# Mutating a Helical Minibinder Against a Lipocalin

The starting design is a 69-residue minibinder that lays two helices against a lipocalin family protein from Paracoccaceae.

Target sequence: MYRLIALALLLSACGGAQTVPGYRKPGTDIWSNAVLEVPRLAGDWRQAADFAPPGASCAAGGLTIRPVAAGGLEVSGRLCLGGQARAISGQLAASGPGRFRPSGPGFAGADAEWWVLWADTGYRSLVIGTPSGAFGFALDREGALPADRRAAAREILDWNGYDVTRAVFVD

Starting design: SEEEHEKFRFLFFETAITFLILNKLDSKKKKKLKKIFDKYIKKFKKLDKDDIEAMKKLLKEFIEEISQI

Modelled complex:
Amino acid sequence: MYRLIALALLLSACGGAQTVPGYRKPGTDIWSNAVLEVPRLAGDWRQAADFAPPGASCAAGGLTIRPVAAGGLEVSGRLCLGGQARAISGQLAASGPGRFRPSGPGFAGADAEWWVLWADTGYRSLVIGTPSGAFGFALDREGALPADRRAAAREILDWNGYDVTRAVFVD
Amino acid sequence: SEEEHEKFRFLFFETAITFLILNKLDSKKKKKLKKIFDKYIKKFKKLDKDDIEAMKKLLKEFIEEISQI
């Protein structure tokens, strides 16, 4: 009985990710910003978007980002992730172009590789995701994304396989 | 190199998104753009990661094809 149930779950996992929660459609490509200028990520950011279940209530957070040696980042603050408030504190090691991996604890709700999917020309707005789709969020220097950046963020998330109907933007 | 290959891979994506937004493509044209994009990404993934001129040529061909949407 138990082995047959486990085998069925394994076959389902091989055919899809329905037992692993996520905000991205399985089997879609994801793209990091391979020309990201890491020093320009420095400073204070307000959270502008989350992916959350319907009816979730979480006051938008923010991050302070400090670029460190070897292309890594030190981050601290609070994010809404999946509609839940999460304290974020620690270092992200550079793991590829526009990609950063948590190097220790302090990333509950976002303990997977951070891919910067997009930064606008002025580095006012960022869109961040992860290949599994376990989380996704946007950051903005001033809070809510301007209308043109919100439209761009929606297209970027959609093109990266995120289900934008589950996106919650700060107004 | 791997790094240059990743940068060109992103340039295909950025080109597609910029074209979509600037031309305000409706859903039918967005689907056409995405089909063309997927075709070129498949070709791009097969290129030698050290052949920068092939990457540039393929990106130019992509730009020319989407301009006709």

On binder helix 1, Glu6, Arg9 and Phe10 face the target's Ile30–Val35 loop and nearby Pro97 and Arg99. Further along, binder Phe13, Ala16, Ile17, Leu20 and Ile21 meet the target helix that carries Ala152, Glu155, Ile156 and Trp159. Binder helix 2 covers target Trp159 with Leu33, Lys34 and Phe37, while its Lys30 and Lys45 form salt bridges.

All structures and outcomes here are computed predictions, with no laboratory measurement behind them. Each mutant of the binder is built from and compared with the running best, initially the starting design.

## 1. K7F/I17Y

Binder Lys7, which grazes target Ala34 and Val35, becomes phenylalanine, and Ile17, which rests on target Ile156 and Trp159, becomes tyrosine. The mutant is a poorer predicted binder. It has no reliable modelled placement, and either new ring could be responsible.

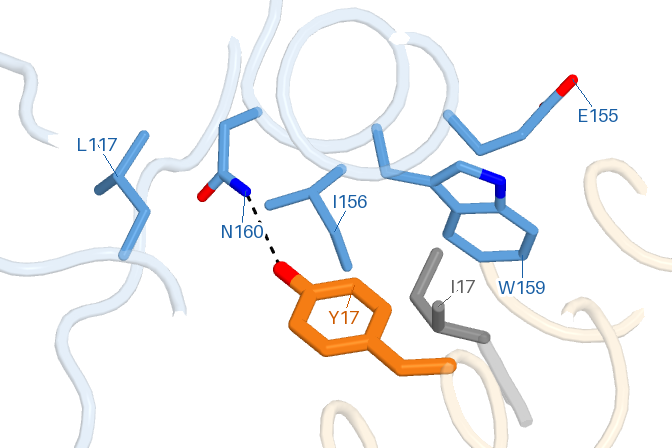
I17Y near target Ile156 and Trp159, with the old side chain gray, the new one orange and target residues blue. Dashes in these pictures mark polar contacts in a single prediction; the text goes by what most predictions agree on, which may be fewer bonds.

## 2. F10I

Isoleucine replaces binder Phe10, whose ring lies along target Ser32, Asn33, Ala34 and Val35. The mutation is expected to hurt, and the binder's position becomes uncertain. A flat ring probably covers this loop better than a shorter, branched side chain.

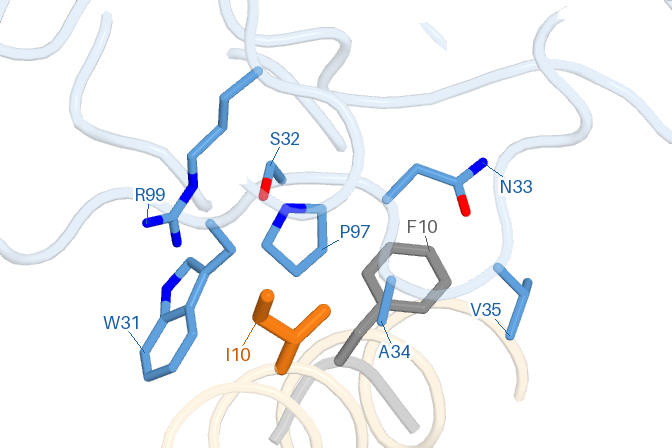
F10I beside the target loop from Trp31 to Val35.

## 3. L33Q

Binder Leu33, in contact with target Trp159, changes to glutamine. The result is a large predicted loss. No dependable complex emerges, but a polar amide is plausibly a poor substitute for hydrocarbon against an indole ring.

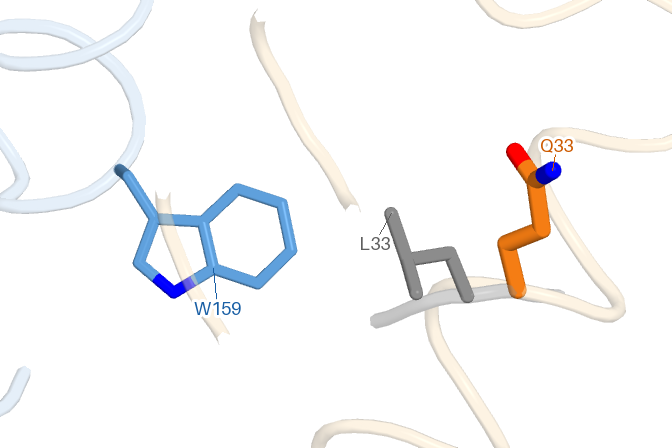
L33Q near target Trp159, with the mutant superimposed on the earlier design's pose.

## 4. I21L

Binder Ile21, which touches target Ala152, becomes its isomer leucine. This mutant outperforms the starting design in silico and becomes the running best. Leu21 keeps that contact and reaches target Glu155, while binder Lys7 settles against target Val35. Moving the branch point outward may improve the fit to the target helix.

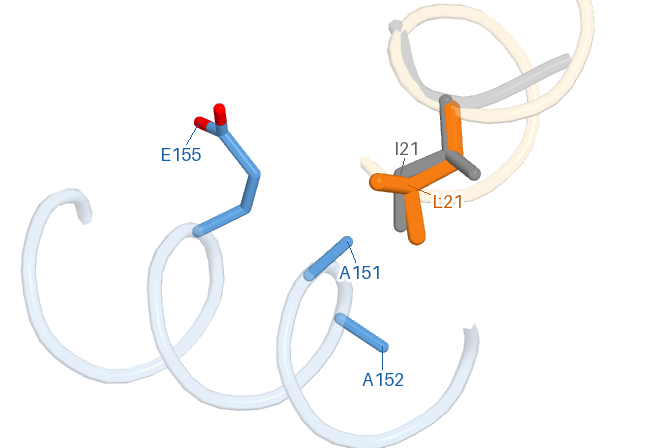
I21L with target Ala151, Ala152 and Glu155.

## 5. I17W

Tryptophan replaces binder Ile17, the neighbor of target Ile156 and Trp159. The change is predicted to weaken binding greatly. Trp17 meets target Ala152 and Ile156 but not Trp159, and binder Lys7 loses target Val35. The bulky ring seems unable to use the space that isoleucine fills.

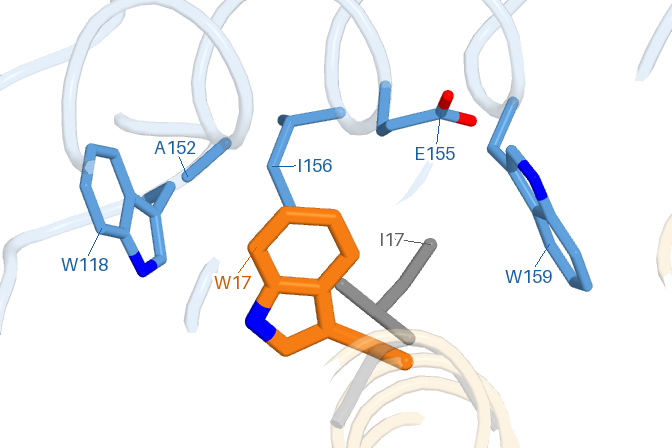
I17W among target Ala152, Ile156 and Trp159.

## 6. L33F

Binder Leu33, set against target Trp159, now becomes phenylalanine. The mutant is a much poorer predicted binder and cannot be placed reliably. Since phenylalanine is also hydrophobic, size and shape probably matter here as well as polarity.

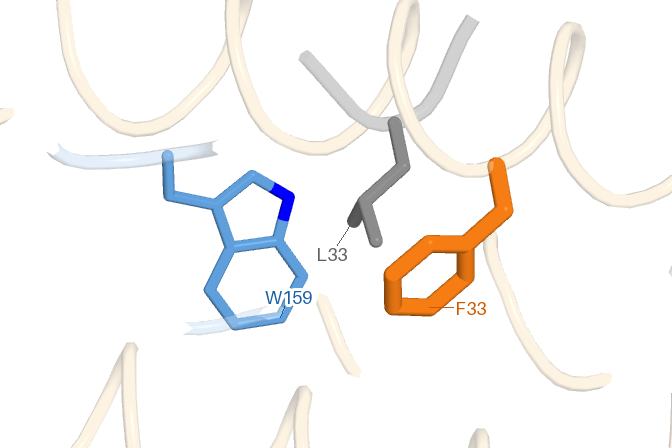
L33F next to target Trp159.

## 7. I17E

Glutamate takes the place of binder Ile17 beside target Ile156 and Trp159. A large predicted loss follows, with no well-defined bound arrangement. Stripping water from a carboxylate to set it against these nonpolar side chains is likely to be costly.

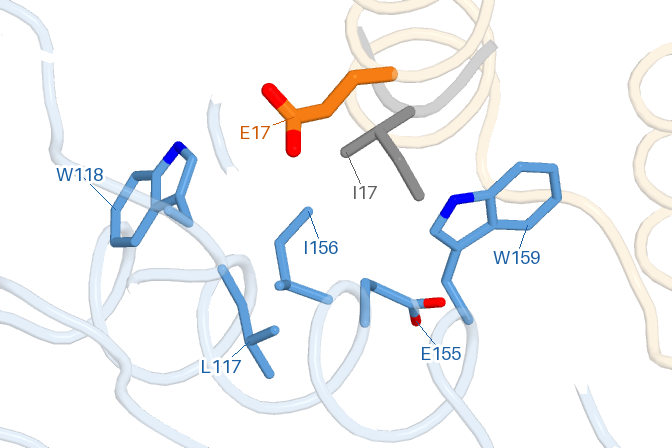
I17E with target Glu155, Ile156 and Trp159.

## 8. F10Y

Binder Phe10, spanning target Ser32 to Val35, gains a hydroxyl as tyrosine. The mutation is predicted to strengthen binding and joins I21L in the running best. Tyr10 touches the same residues, so the contacts do not explain the gain. Together with F10I, it suggests that this loop prefers an aromatic partner.

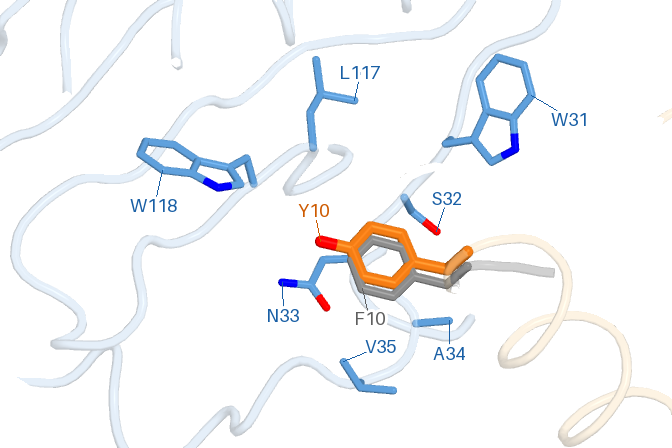
F10Y along target Ser32, Asn33, Ala34 and Val35.

## 9. L20G/L33W

Binder Leu20, lying against target Glu155 and Trp159, becomes glycine, and binder Leu33, also on that tryptophan, becomes tryptophan itself. The pair underperforms badly in silico, leaving the binding geometry unresolved. Lost packing or helix stability at position 20 and crowding at position 33 are all plausible, but cannot be separated.

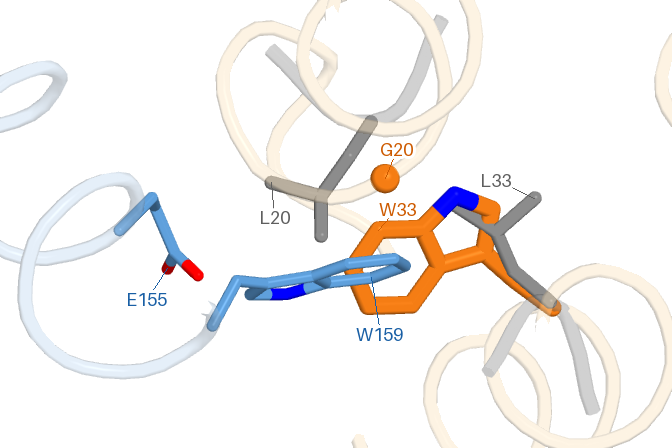
L20G/L33W near target Glu155 and Trp159, with the mutant superimposed on the earlier design's pose.

## 10. E6Q/L33G

Glutamine replaces binder Glu6, the salt-bridge partner of target Arg99, and glycine replaces binder Leu33 beside target Trp159. The combination is expected to hurt severely. Gln6 only brushes target Ala34 and Pro97, and Gly33 makes no lasting contact. Binder Leu21 gains target Ala151 as Leu20 loses target Glu155. The missing charge pair, the missing leucine or both could explain the loss.

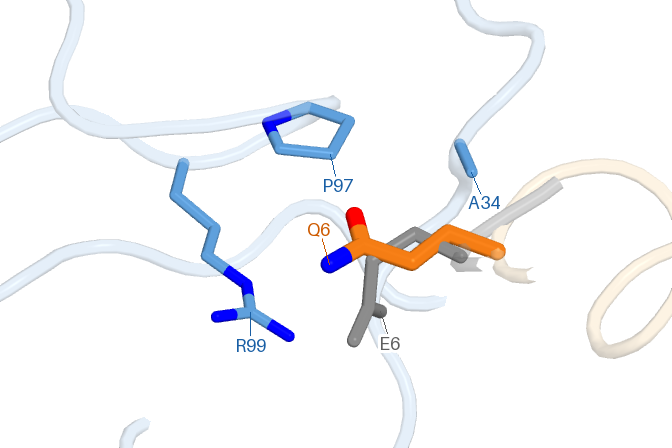
E6Q with target Ala34, Pro97 and Arg99.

## 11. L22A

Binder Leu22, which has no consistent contact with the target, is shortened to alanine. Predicted binding is essentially unchanged, and the mutation is not kept. Ala22 also stays clear of the target, although binder Arg9 gains a backbone hydrogen bond to target Trp31. Position 22 appears to contribute little to the interface.

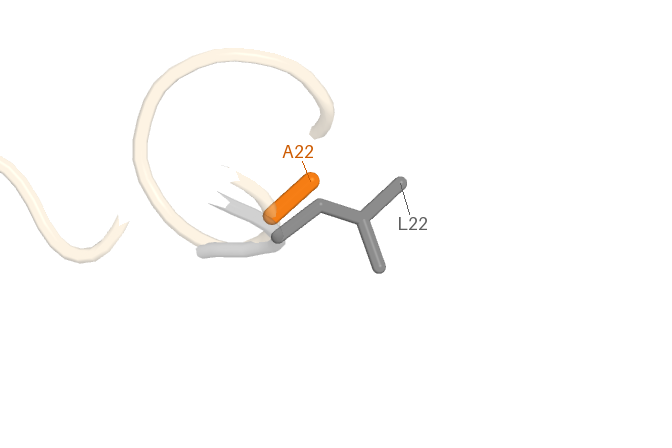
L22A, with no target residue near enough to be drawn.

## 12. I17R

Binder Ile17, which in the running best touches target Glu155, Ile156 and Trp159, becomes arginine. This is a far poorer predicted binder, with no trustworthy placement despite the acidic neighbor. With tryptophan and both charges disfavored, the site seems to need a compact hydrophobic residue.

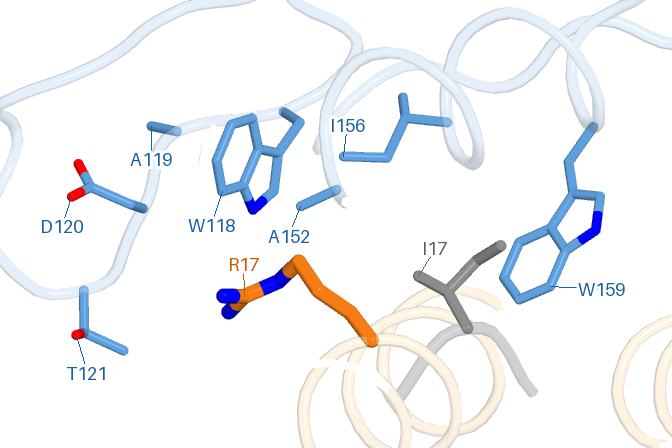
I17R near target Asp120, Ala152, Ile156 and Trp159.

## 13. F13S

Serine replaces binder Phe13, which bridges target Trp31, Ile156 and Trp159. The mutant underperforms in silico. Ser13 still touches Trp31 and forms a hydrogen bond to Trp159, but it no longer reaches Ile156, and binder Leu20 loses Trp159. The new bond apparently does not repay the loss of a broad nonpolar surface.

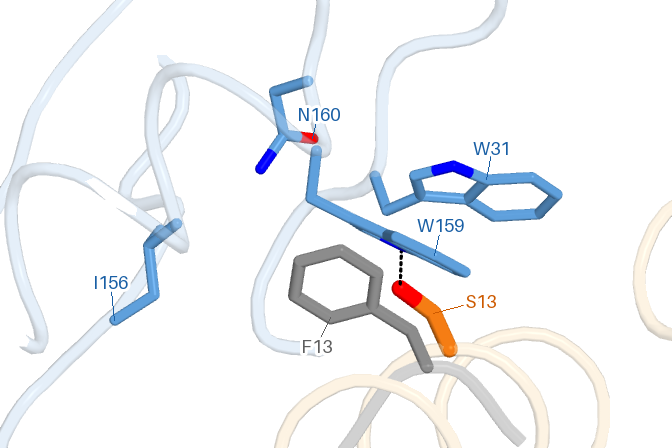
F13S among target Trp31, Ile156, Trp159 and Asn160.

## 14. S1G/K7V

Binder Ser1, which makes no persistent target contact, becomes glycine, and Lys7, now resting on target Ala34 and Val35, becomes valine. The pair gives a predicted gain, and both mutations enter the running best. Gly1 remains unengaged and Val7 only skims those residues. Elsewhere, binder Arg9 adds a backbone hydrogen bond to target Trp31, and Phe13 reaches target Asn160. Helix 1 may sit slightly better, although the same hydrogen bond accompanies L22A without benefit. Neither mutation can be credited alone.

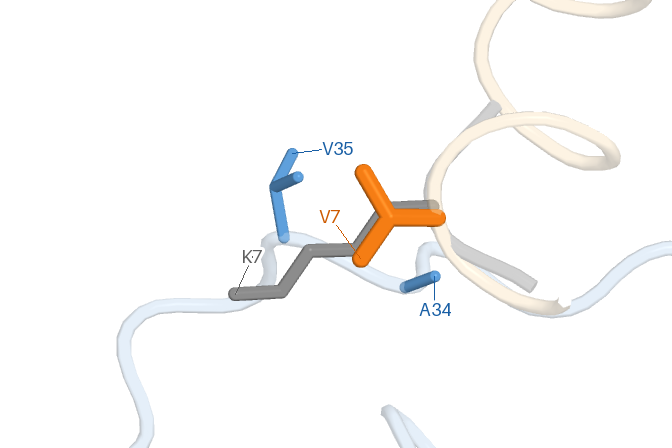
K7V beside target Ala34 and Val35.

## 15. F37E

Binder Phe37, which contacts target Trp31 and Trp159, changes to glutamate. The mutation is predicted to weaken binding sharply. Glu37 retains only a glancing contact with Trp159. Helix 1 contacts also shift: binder Tyr10 gains a hydrogen bond to target Asn33 but leaves Ala34, and binder Arg9 loses its backbone bond to target Trp31. A carboxylate probably cannot replace a ring lying against both tryptophans.

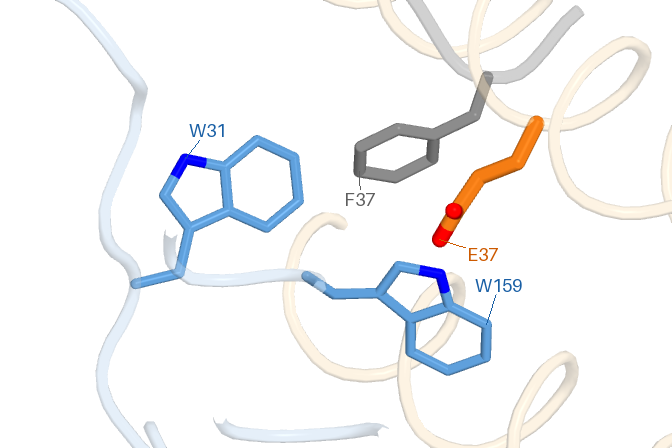
F37E with target Trp31 and Trp159.

## 16. R9V

Valine replaces binder Arg9, which hydrogen-bonds to the backbone of target Ile30, both lies against and bonds to Trp31, and sits near the like-charged target Arg99. The outcome is a large predicted loss. Val9 still touches Trp31 but forms neither bond, and other contacts lapse, including that of binder Ile41 with Trp31. Arginine's reach and hydrogen bonding seem to outweigh any repulsion.

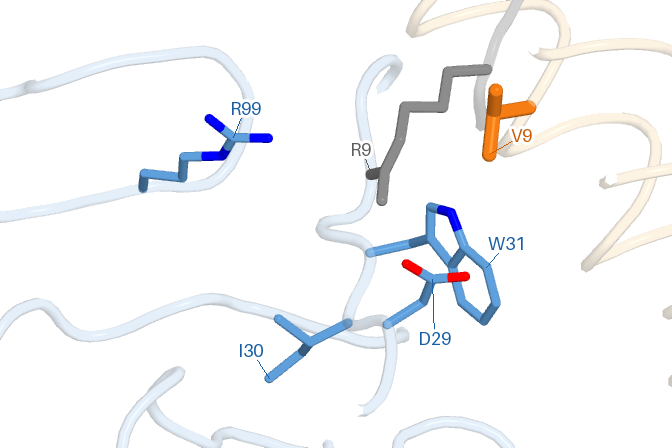
R9V near target Asp29, Ile30, Trp31 and Arg99.

## What this target wants from a binder

The overall best is mutant 14, which carries S1G/K7V/F10Y/I21L. It is a far better predicted binder than the starting design, and its interface is modelled with confidence.

Final design: GEEEHEVFRYLFFETAITFLLLNKLDSKKKKKLKKIFDKYIKKFKKLDKDDIEAMKKLLKEFIEEISQI

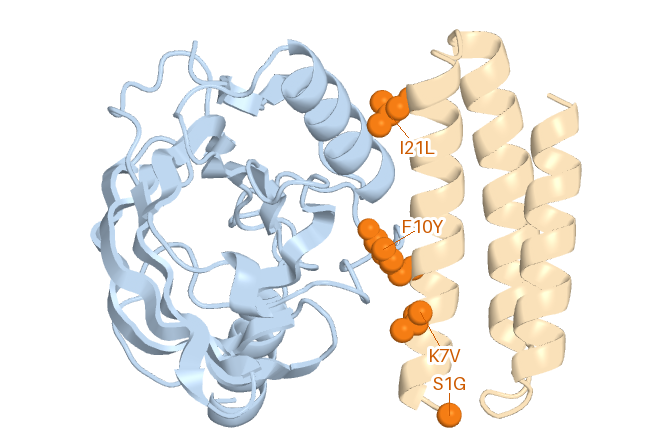
The final complex, with the target pale blue, the binder pale orange and side chains that differ from the start as orange spheres.

The predictions favor a closely fitted hydrophobic surface around target Trp31, Ile156 and Trp159. On the binder, this means aromatic rings at positions 13 and 37, where they span both tryptophans, and medium-sized aliphatic residues at 17 and 33. Leucine is preferred to isoleucine at 21, opposite target Ala152. Binder Leu20 belongs to the same surface, though it is never mutated alone.

Along the target loop, the predictions favor arginine at binder position 9 and an aromatic residue at 10, with tyrosine ahead of phenylalanine. Gly1 and Val7 are favored as a pair. Binder Glu6, Lys30 and Lys45 form modelled salt bridges with target Arg99, Glu155 and Asp29, respectively, although their individual worth is untested.

The changes to avoid, by these predictions, are charged or polar residues in the hydrophobic patch, larger rings at binder positions 17 and 33, and removal of the rings at 10, 13 and 37.